# Reading a nanobody interface, one mutant at a time

The target is a YdeI/OmpD-associated family protein from a Candidatus Woesearchaeota archaeon.

Target sequence: MVTKDEAKRYLCDAAPEQCFWINNGPILKNIEELANALPGMAEDTFRHHVNNEKNDFSSWVRDVIGDQKLANELASSKNRDSALKKIRNRLNSLKKKAG

Starting nanobody, with residues numbered in order along the chain: QVQLVESGGGLVQAGGSLRLSCAASRRISSINAMAWFRQAPGKEREFVAKIITGGDYTTYGDSVKGRFTISRDKGKNTVYLQMDSLKPEDTAVYYCAASVRSYGPITVKNVDYWGQGTQVTVSS

Predicted structure:
């Protein structure tokens, strides 16, 4: 489904000015850093980014990373644990494909 | 509706200092960045400084780097611009801005909330 070139691209760092700004937290360069940030993320920080009005992680993955499949899966994830599982599964798949 | 209200503008001699404040009329939980822009007569509105949520990450326009400092209140709804070593070319209307974007540069096109502006005039 995803090509080797797409997998490599989705795993790359975003351009410096396109990195993700965690509210009261770090700046994230790529989806692996997002996965690493989620386990320790405070619930208030998670809800700042993911609530009834928006999903900033989904938007960033769609618009900056370019992984439409992961973006759609994150858009349907309403809690931190679900989002983390989807990102980790995607990372494993992308890493295998990229070699 | 969110309103951003600037204060602290005025007339100051070259080499002097001024501190601008911007307060939101209510808490804005979705804001990921606040910024200052300025517009001199006959010119386009230009970026001055940005601070992202968390308070630790700031970016400045080249013409103000080293002279201006953006900061925010711990409550997240007030942002400040300390302007030191002011020059006549800093004369402009200064606008507070806020964005819900969680990534990327803040531009005039992607600002979600604007203040009404406060005049800063630097005399030689």

The effects on binding described here are computed, not measured, and the structures are computed models too.

## 1. G54S

We begin in CDR2, where G54S puts a serine in place of a glycine. The mutant ranks better than the starting design, so it becomes the working design. Gly54 has only a slight contact with the target's Asn24. Ser54 sits against the target's Trp21, and its side chain hydrogen-bonds to the backbone of the target's Gly25, Pro26 and Ile27. The binder's Lys50 loses its contact with Trp21. The likely gain is the small polar hydroxyl, which glycine lacks.

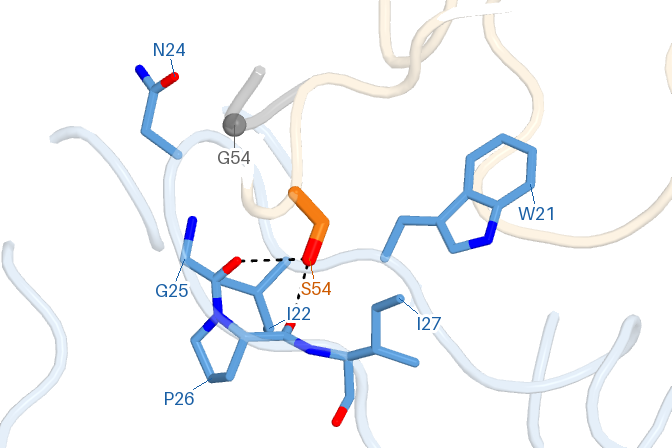
Close-up of G54S, with the old side chain in gray, the new one in orange and the target's Trp21, Ile22, Asn24, Gly25, Pro26 and Ile27 in blue. Only one of the repeated predictions is pictured each time, with dashes for its possible hydrogen bonds; a bond that most other predictions lack is treated as absent in the text.

## 2. N32I/S102A/P105L

This mutant makes one replacement in CDR1, N32I, and two in CDR3, S102A and P105L. It ranks far worse, and the working design stays. Asn32 hydrogen-bonds to the target's His48 and Asp56. Ser102 touches the target's Phe20 and Asp56 and shares a backbone hydrogen bond with Trp21, while Pro105 only grazes Gln18. The mutant has no reliable predicted pose, so its new contacts can't be read. Isoleucine cannot replace asparagine's polar contacts, which may contribute, but the three replacements are not separated.

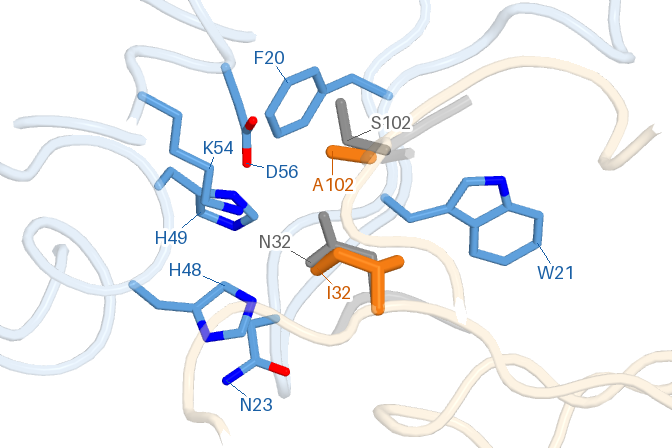
Close-up of N32I and S102A, with the target's Phe20, Trp21, Asn23, His48, His49, Lys54 and Asp56.

## 3. S54I

Back to position 54 in CDR2, where serine is now replaced by isoleucine. S54I is strongly disfavored by the calculation and is not kept. Ser54 touches the target's Trp21 and hydrogen-bonds to the backbone of Gly25, Pro26 and Ile27. Ile54 leaves all of that and rests against the target's Asn23 instead. Nearby, Ile52 loses Ile27, Thr53 loses its hydrogen bond to Asn23, and Gly55 loses its backbone pairing with Gly25. A greasy side chain has no hydroxyl to offer here, which probably explains much of the drop.

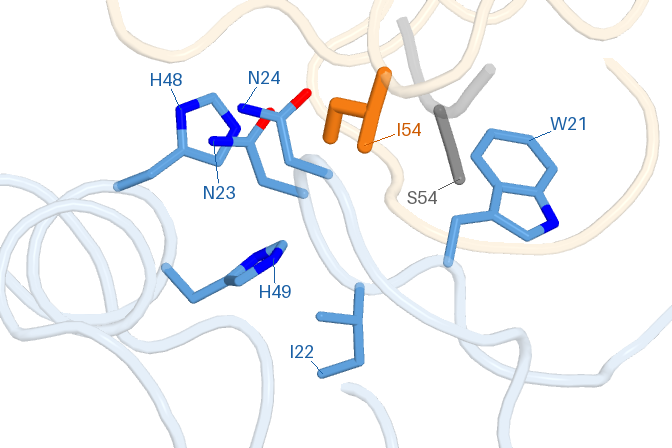
Close-up of S54I, with the target's Trp21, Ile22, Asn23, Asn24, His48 and His49.

## 4. I52V

Two positions earlier in CDR2, I52V trims isoleucine to valine. The mutant scores below the working design, which is retained. Ile52 lies against the target's Trp21 and Ile27; Val52 keeps the tryptophan but loses the isoleucine. Gly55 also gives up its backbone hydrogen bond with the target's Gly25. In return, Lys50 meets Trp21 and Tyr103 gains contact with Asp63, but the balance is still computed to be unfavorable. Valine's smaller greasy surface is a plausible reason.

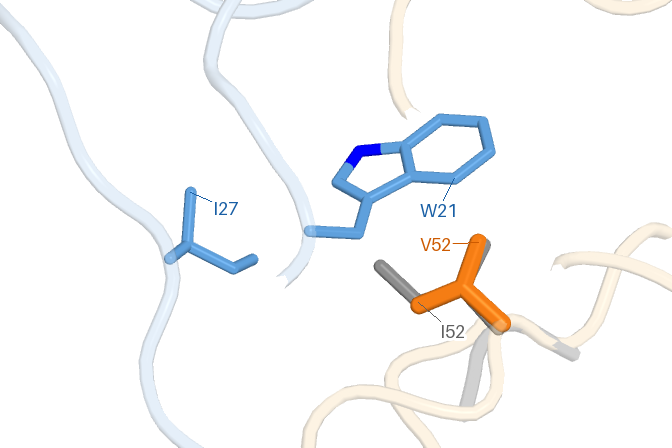
Close-up of I52V, with the target's Trp21 and Ile27.

## 5. A33V

In CDR1, A33V replaces alanine with the larger valine. It ranks worse, so Ala33 remains. Both side chains touch the target's Trp21, and the mutant even gains a hydrogen bond from Ser102 to the target's Asp56. The listed contacts therefore don't explain the result. Valine's extra bulk may be poorly tolerated at this spot, but that is only a guess.

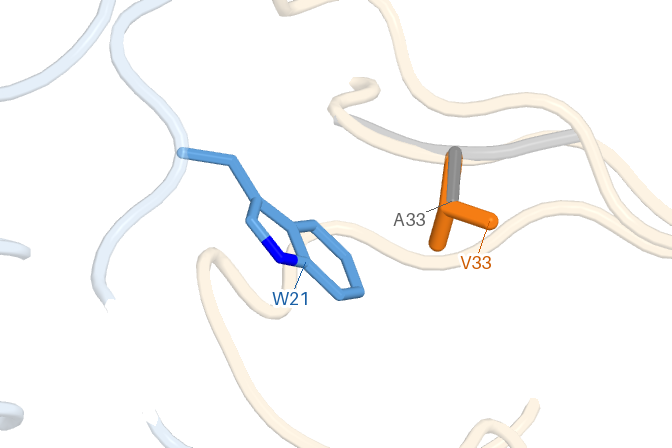
Close-up of A33V, with the target's Trp21.

## 6. Y103V

Now to CDR3, where Y103V swaps a large aromatic residue for a small aliphatic one. This mutant falls far below the working design and is set aside. Tyr103 lies against the target's Gln18, Trp60 and Val64, and hydrogen-bonds to Asp63. With Val103, the calculation finds no placement it can trust. Valine has neither the aromatic ring nor the hydroxyl, so losing that broad contact is the likely problem.

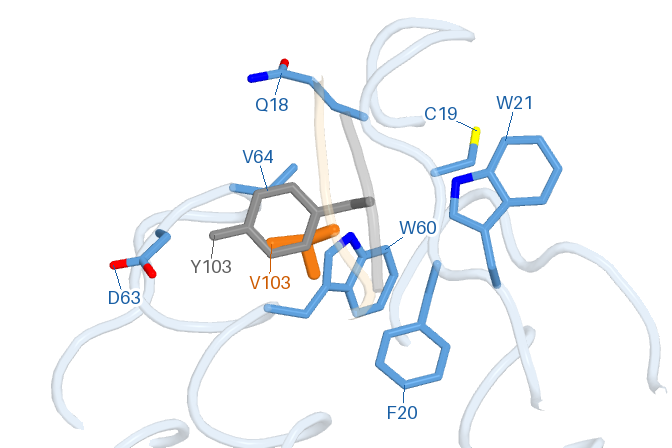
Close-up of Y103V, with the target's Gln18, Cys19, Phe20, Trp21, Trp60, Asp63 and Val64.

## 7. T53N/S54V/Y57M/P105N

Four replacements come together: T53N, S54V and Y57M in CDR2, and P105N in CDR3. The mutant ranks far worse, leaving the working design unchanged. Asn53 keeps the hydrogen bonds to the target's Asn23 and Asn24. Val54 touches Trp21 and Ile27, but the serine's hydrogen bonds to the target backbone are gone. Met57 makes a fuller contact with Ile27 than Tyr57 does, while position 105 moves from a glancing touch on Gln18 to one on Glu17. Ile52 loses Ile27, and Gly55 loses its pairing with Gly25. The missing hydroxyl at 54 is a reasonable suspect, though the set doesn't isolate it.

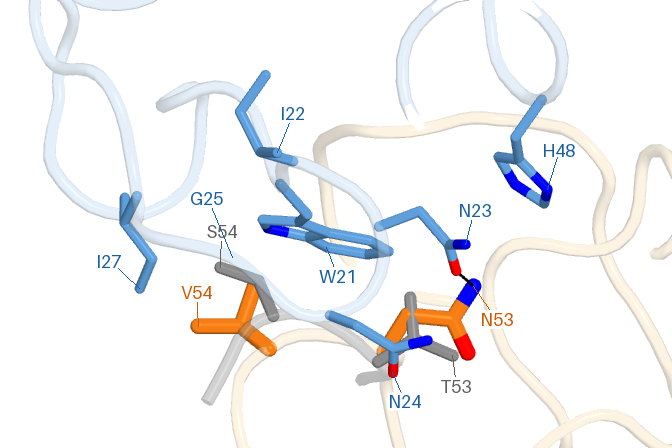
Close-up of T53N and S54V, with the target's Trp21, Ile22, Asn23, Asn24, Gly25, Ile27 and His48.

## 8. S29D/I31D/I52E/G104I

Here S29D and I31D change CDR1, I52E changes CDR2 and G104I changes CDR3. The combination is computed to be highly unfavorable, and none of it is carried forward. In the working design, the backbone of Ser29 hydrogen-bonds to the target's His48, Ile31 lightly touches Asn23 and His48, Ile52 covers Trp21 and Ile27, and Gly104 pairs through its backbone with Glu17. The mutant yields no dependable pose. A charged glutamate is a poor match for the greasy surface under Ile52, but the share of each replacement is unknown.

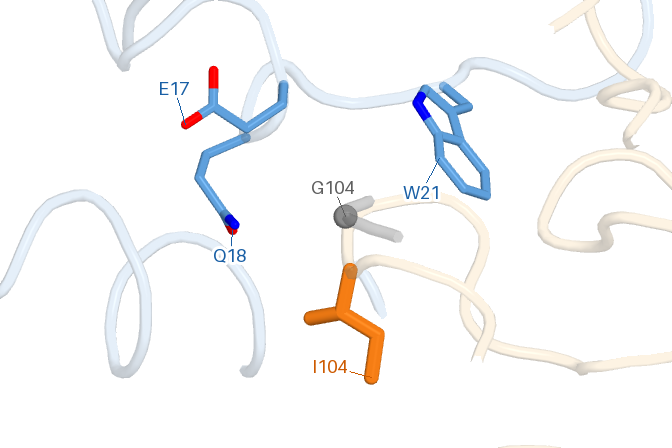
Close-up of G104I, with the target's Glu17, Gln18 and Trp21.

## 9. S29K/I52F/G104H

The same three loops change again, with S29K in CDR1, I52F in CDR2 and G104H in CDR3. The mutant ranks far worse, and the working design holds. What is at stake is Ser29's backbone hydrogen bond to the target's His48, Ile52's contact with Trp21 and Ile27, and Gly104's backbone pairing with Glu17. Once more the predicted placement is too uncertain to interpret. Two of the new side chains, Phe52 and His104, are much bulkier than the old ones, which may be hard to fit.

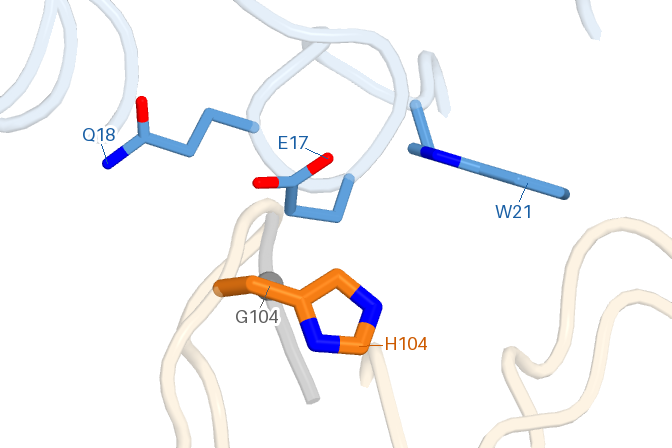
Close-up of G104H, with the target's Glu17, Gln18 and Trp21.

## 10. K50L/S54T/G55S/G104N

This mutant carries K50L, S54T and G55S in CDR2, plus G104N in CDR3. The calculation disfavors it by a wide margin, so it is dropped. Lys50 has only a light contact with the target's Trp21. Ser54 bonds to the target backbone at Gly25, Pro26 and Ile27, while Gly55 and Gly104 make backbone hydrogen bonds with Gly25 and Glu17. No firm pose emerges. Threonine retains a hydroxyl, so loss of that group can't be the explanation; added bulk at 54, 55 or 104 may be, but they are not separated.

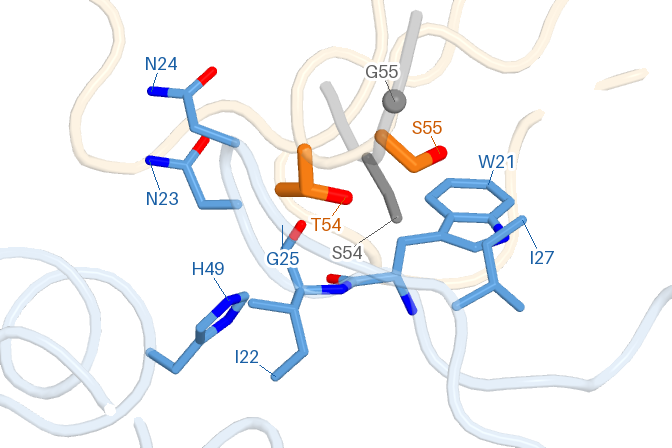
Close-up of S54T and G55S, with the target's Trp21, Ile22, Asn23, Asn24, Gly25, Ile27 and His49.

## 11. Y103D

Position 103 in CDR3 returns alone, with Y103D replacing tyrosine by aspartate. It ranks far worse, and Tyr103 stays. The tyrosine touches the target's Gln18, Trp60 and Val64 and hydrogen-bonds to Asp63. Aspartate gives no trustworthy pose. It loses the aromatic surface and would bring a negative charge toward the target's own acidic Asp63, a likely mismatch.

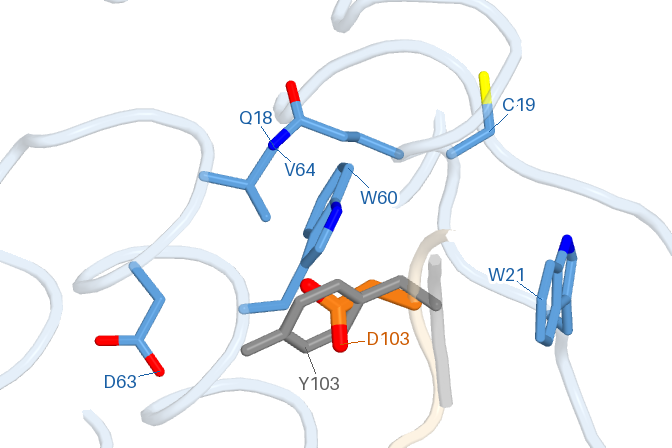
Close-up of Y103D, with the target's Gln18, Cys19, Trp21, Trp60, Asp63 and Val64.

## 12. G104P

Next door in CDR3, G104P is tested by itself. The mutant scores far below the working design and goes no further. Gly104 has no side chain to contribute; its role is a backbone-to-backbone hydrogen bond with the target's Glu17. With Pro104, the model can't settle the complex. Proline's rigid ring restricts the backbone, which probably suits this pairing badly.

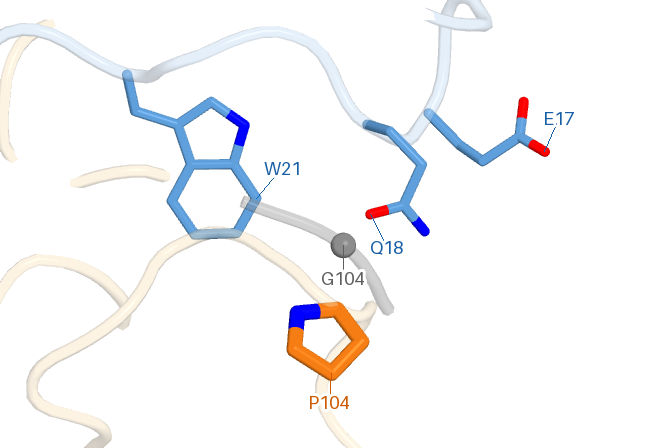
Close-up of G104P, with the target's Glu17, Gln18 and Trp21.

## 13. I52V/G104P/K109E

I52V in CDR2 now joins G104P and K109E in CDR3. The trio ranks far worse, and the working design is unchanged. Ile52 covers the target's Trp21 and Ile27, Gly104 pairs with Glu17, and Lys109 has no lasting contact with the target. The mutant's pose is again unreliable. G104P alone brings a similarly large drop, so it may suffice here; the effect of K109E can't be told.

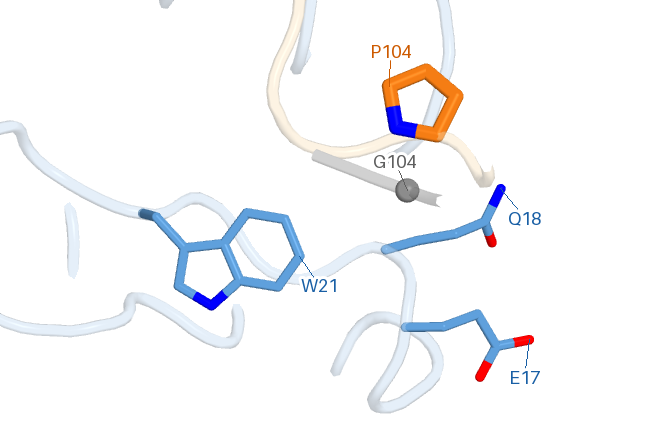
Close-up of G104P in the triple mutant, with the target's Glu17, Gln18 and Trp21.

## 14. S29K/G55N/S102A/Y103W

Four replacements span the three loops: S29K in CDR1, G55N in CDR2, and S102A and Y103W in CDR3. Together they rank better, and all four enter the working design. Trp103 keeps the target's Gln18, Trp60 and Val64, adds Phe20 and Ser59, and gives up the hydrogen bond to Asp63. Ala102 retains every contact of Ser102, and Asn55 keeps the backbone pairing with Gly25. On the debit side, Lys29 loses the hydrogen bond to His48 and Asn32 loses the one to Asp56. Tryptophan's larger aromatic surface may drive the predicted gain, but no single replacement is isolated.

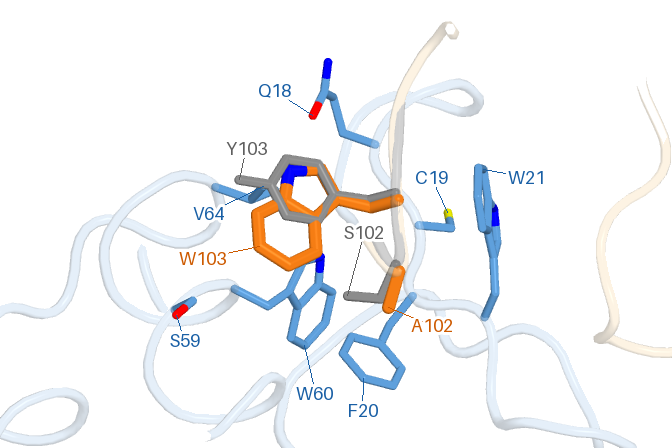
Close-up of S102A and Y103W, with the target's Gln18, Cys19, Phe20, Trp21, Ser59, Trp60 and Val64.

## 15. I52L/S54R/A102N

From the new working design, this mutant takes I52L and S54R in CDR2 and A102N in CDR3. It is strongly disfavored by the calculation, and nothing is carried forward. Ile52 touches the target's Trp21 and Ile27, Ser54 holds the backbone from Gly25 to Ile27, and Ala102 rests on Phe20 and Asp56 while pairing with Trp21. The mutant's pose can't be trusted. Arginine is far larger than serine and may not fit where Ser54 does, though the other two replacements could matter as well.

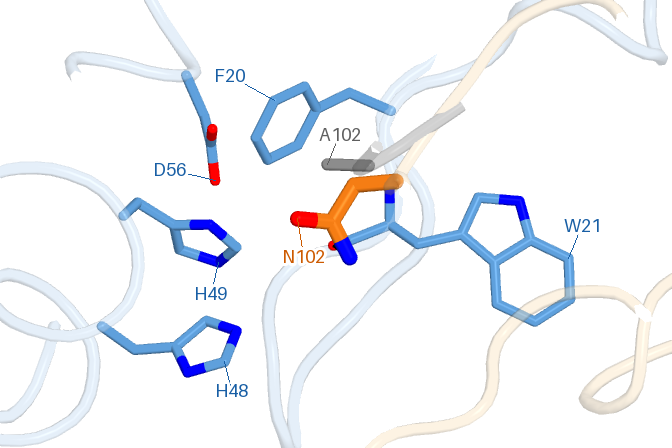
Close-up of A102N, with the target's Phe20, Trp21, His48, His49 and Asp56.

## 16. I31V/T53Q/P105N

One replacement falls in each loop: I31V in CDR1, T53Q in CDR2 and P105N in CDR3. The mutant scores above the working design and replaces it. Val31 makes a backbone hydrogen bond to the target's His48, where Ile31 has only a light touch. Gln53 keeps the backbone pairing with Asn24 but loses Asn23, and Asn105 has no lasting contact. Elsewhere in CDR1, Arg27 forms a salt bridge with the target's Glu53, Lys29 also reaches Glu53, and Ser30 meets His48. CDR2 pays for this: Ile52 and Ser54 lose contacts with Ile27, and Asn55 loses its pairing with Gly25. The opposite charges around Glu53 plausibly help, but the three replacements share the credit.

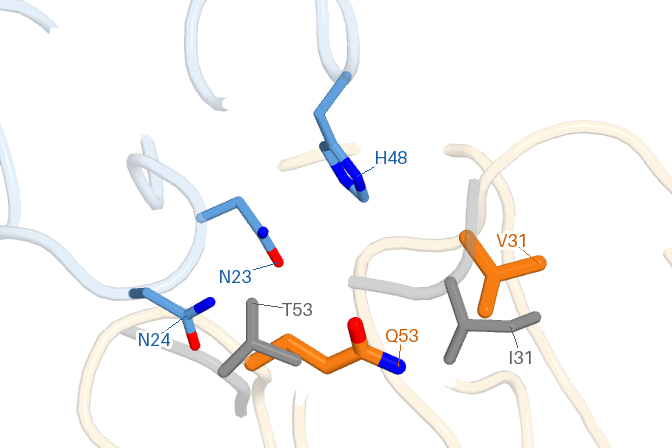
Close-up of I31V and T53Q, with the target's Asn23, Asn24 and His48.

## 17. V31I/I52V/Q53T

V31I in CDR1 combines with I52V and Q53T in CDR2. The mutant ranks far worse, so the working design stands. Ile31 loses the backbone hydrogen bond to the target's His48, and Thr53 loses the one with Asn24. Val52 still touches Trp21. The CDR1 contacts of Arg27 and Lys29 with Glu53 vanish, as does that of Ser30 with His48. New contacts from Ser30 to Lys54, Ser54 to Asn23 and Trp103 to Phe20 don't make up for it. Losing the charge pairing at Glu53 probably hurts, whichever replacement causes it.

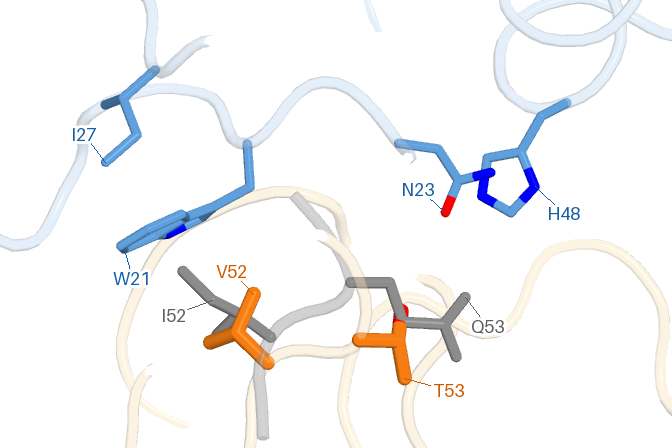
Close-up of I52V and Q53T, with the target's Trp21, Asn23, Ile27 and His48.

## 18. V31I

Here V31I is made alone in CDR1. It ranks far worse, and Val31 is kept. The backbone hydrogen bond to the target's His48 survives, and Ile52 and Trp103 even gain contacts with Ile27 and Phe20. Yet Arg27 and Lys29 again lose Glu53, and Ser30 loses its contact with His48. The slightly larger isoleucine may disturb how CDR1 settles, although such a small change makes the size of the drop surprising.

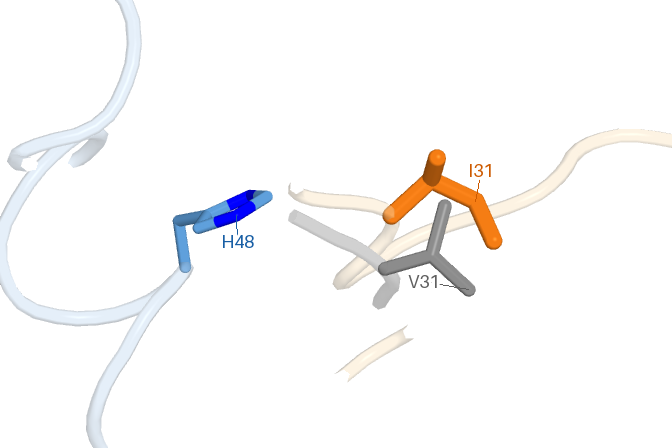
Close-up of V31I, with the target's His48.

## What this target wants from a binder

The best design overall is the mutant from section 16, predicted to rank far better than the starting nanobody.

Final design: QVQLVESGGGLVQAGGSLRLSCAASRRIKSVNAMAWFRQAPGKEREFVAKIIQSNDYTTYGDSVKGRFTISRDKGKNTVYLQMDSLKPEDTAVYYCAASVRAWGNITVKNVDYWGQGTQVTVSS

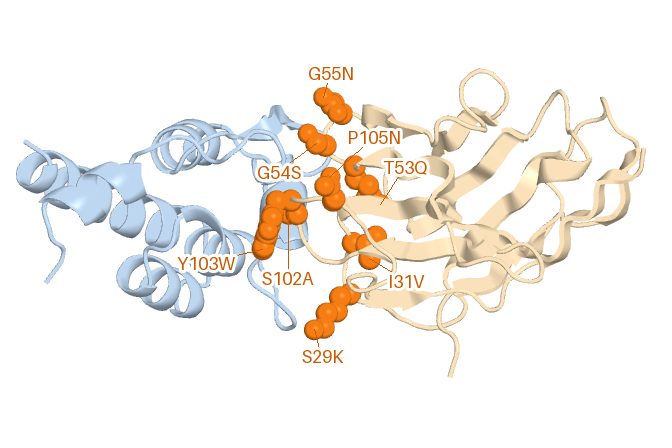
The whole final complex, with the target in pale blue, the binder in pale orange and the side chains that differ from the start as orange spheres.

In CDR1, the predictions favor basic residues at 27 and 29, facing the target's acidic Glu53, and valine at 31; returning to isoleucine there is costly in the final setting. Asn32 supplies polar contacts to His48 and Asp56, and position 33 favors small alanine over valine.

In CDR2, isoleucine at 52 serves the greasy surface of Trp21, and even valine is disfavored. Position 54 wants a small hydroxyl side chain: serine beats both glycine and isoleucine in single replacements. Valine, threonine and arginine fail there only in company, so their verdicts are less certain.

In CDR3, position 103 calls for a broad aromatic residue to cover Gln18, Trp60 and Val64; valine and aspartate both fail alone. Alanine is accommodated at 102, where the backbone pairs with Trp21. Glycine is the safest choice at 104: proline fails alone, and isoleucine, histidine and asparagine appear only in failing combinations.

Above all, the predictions advise against shrinking the aromatic at 103 or stiffening the backbone at 104. Charge at 52 also looks unwise, though glutamate is tried there only alongside other replacements.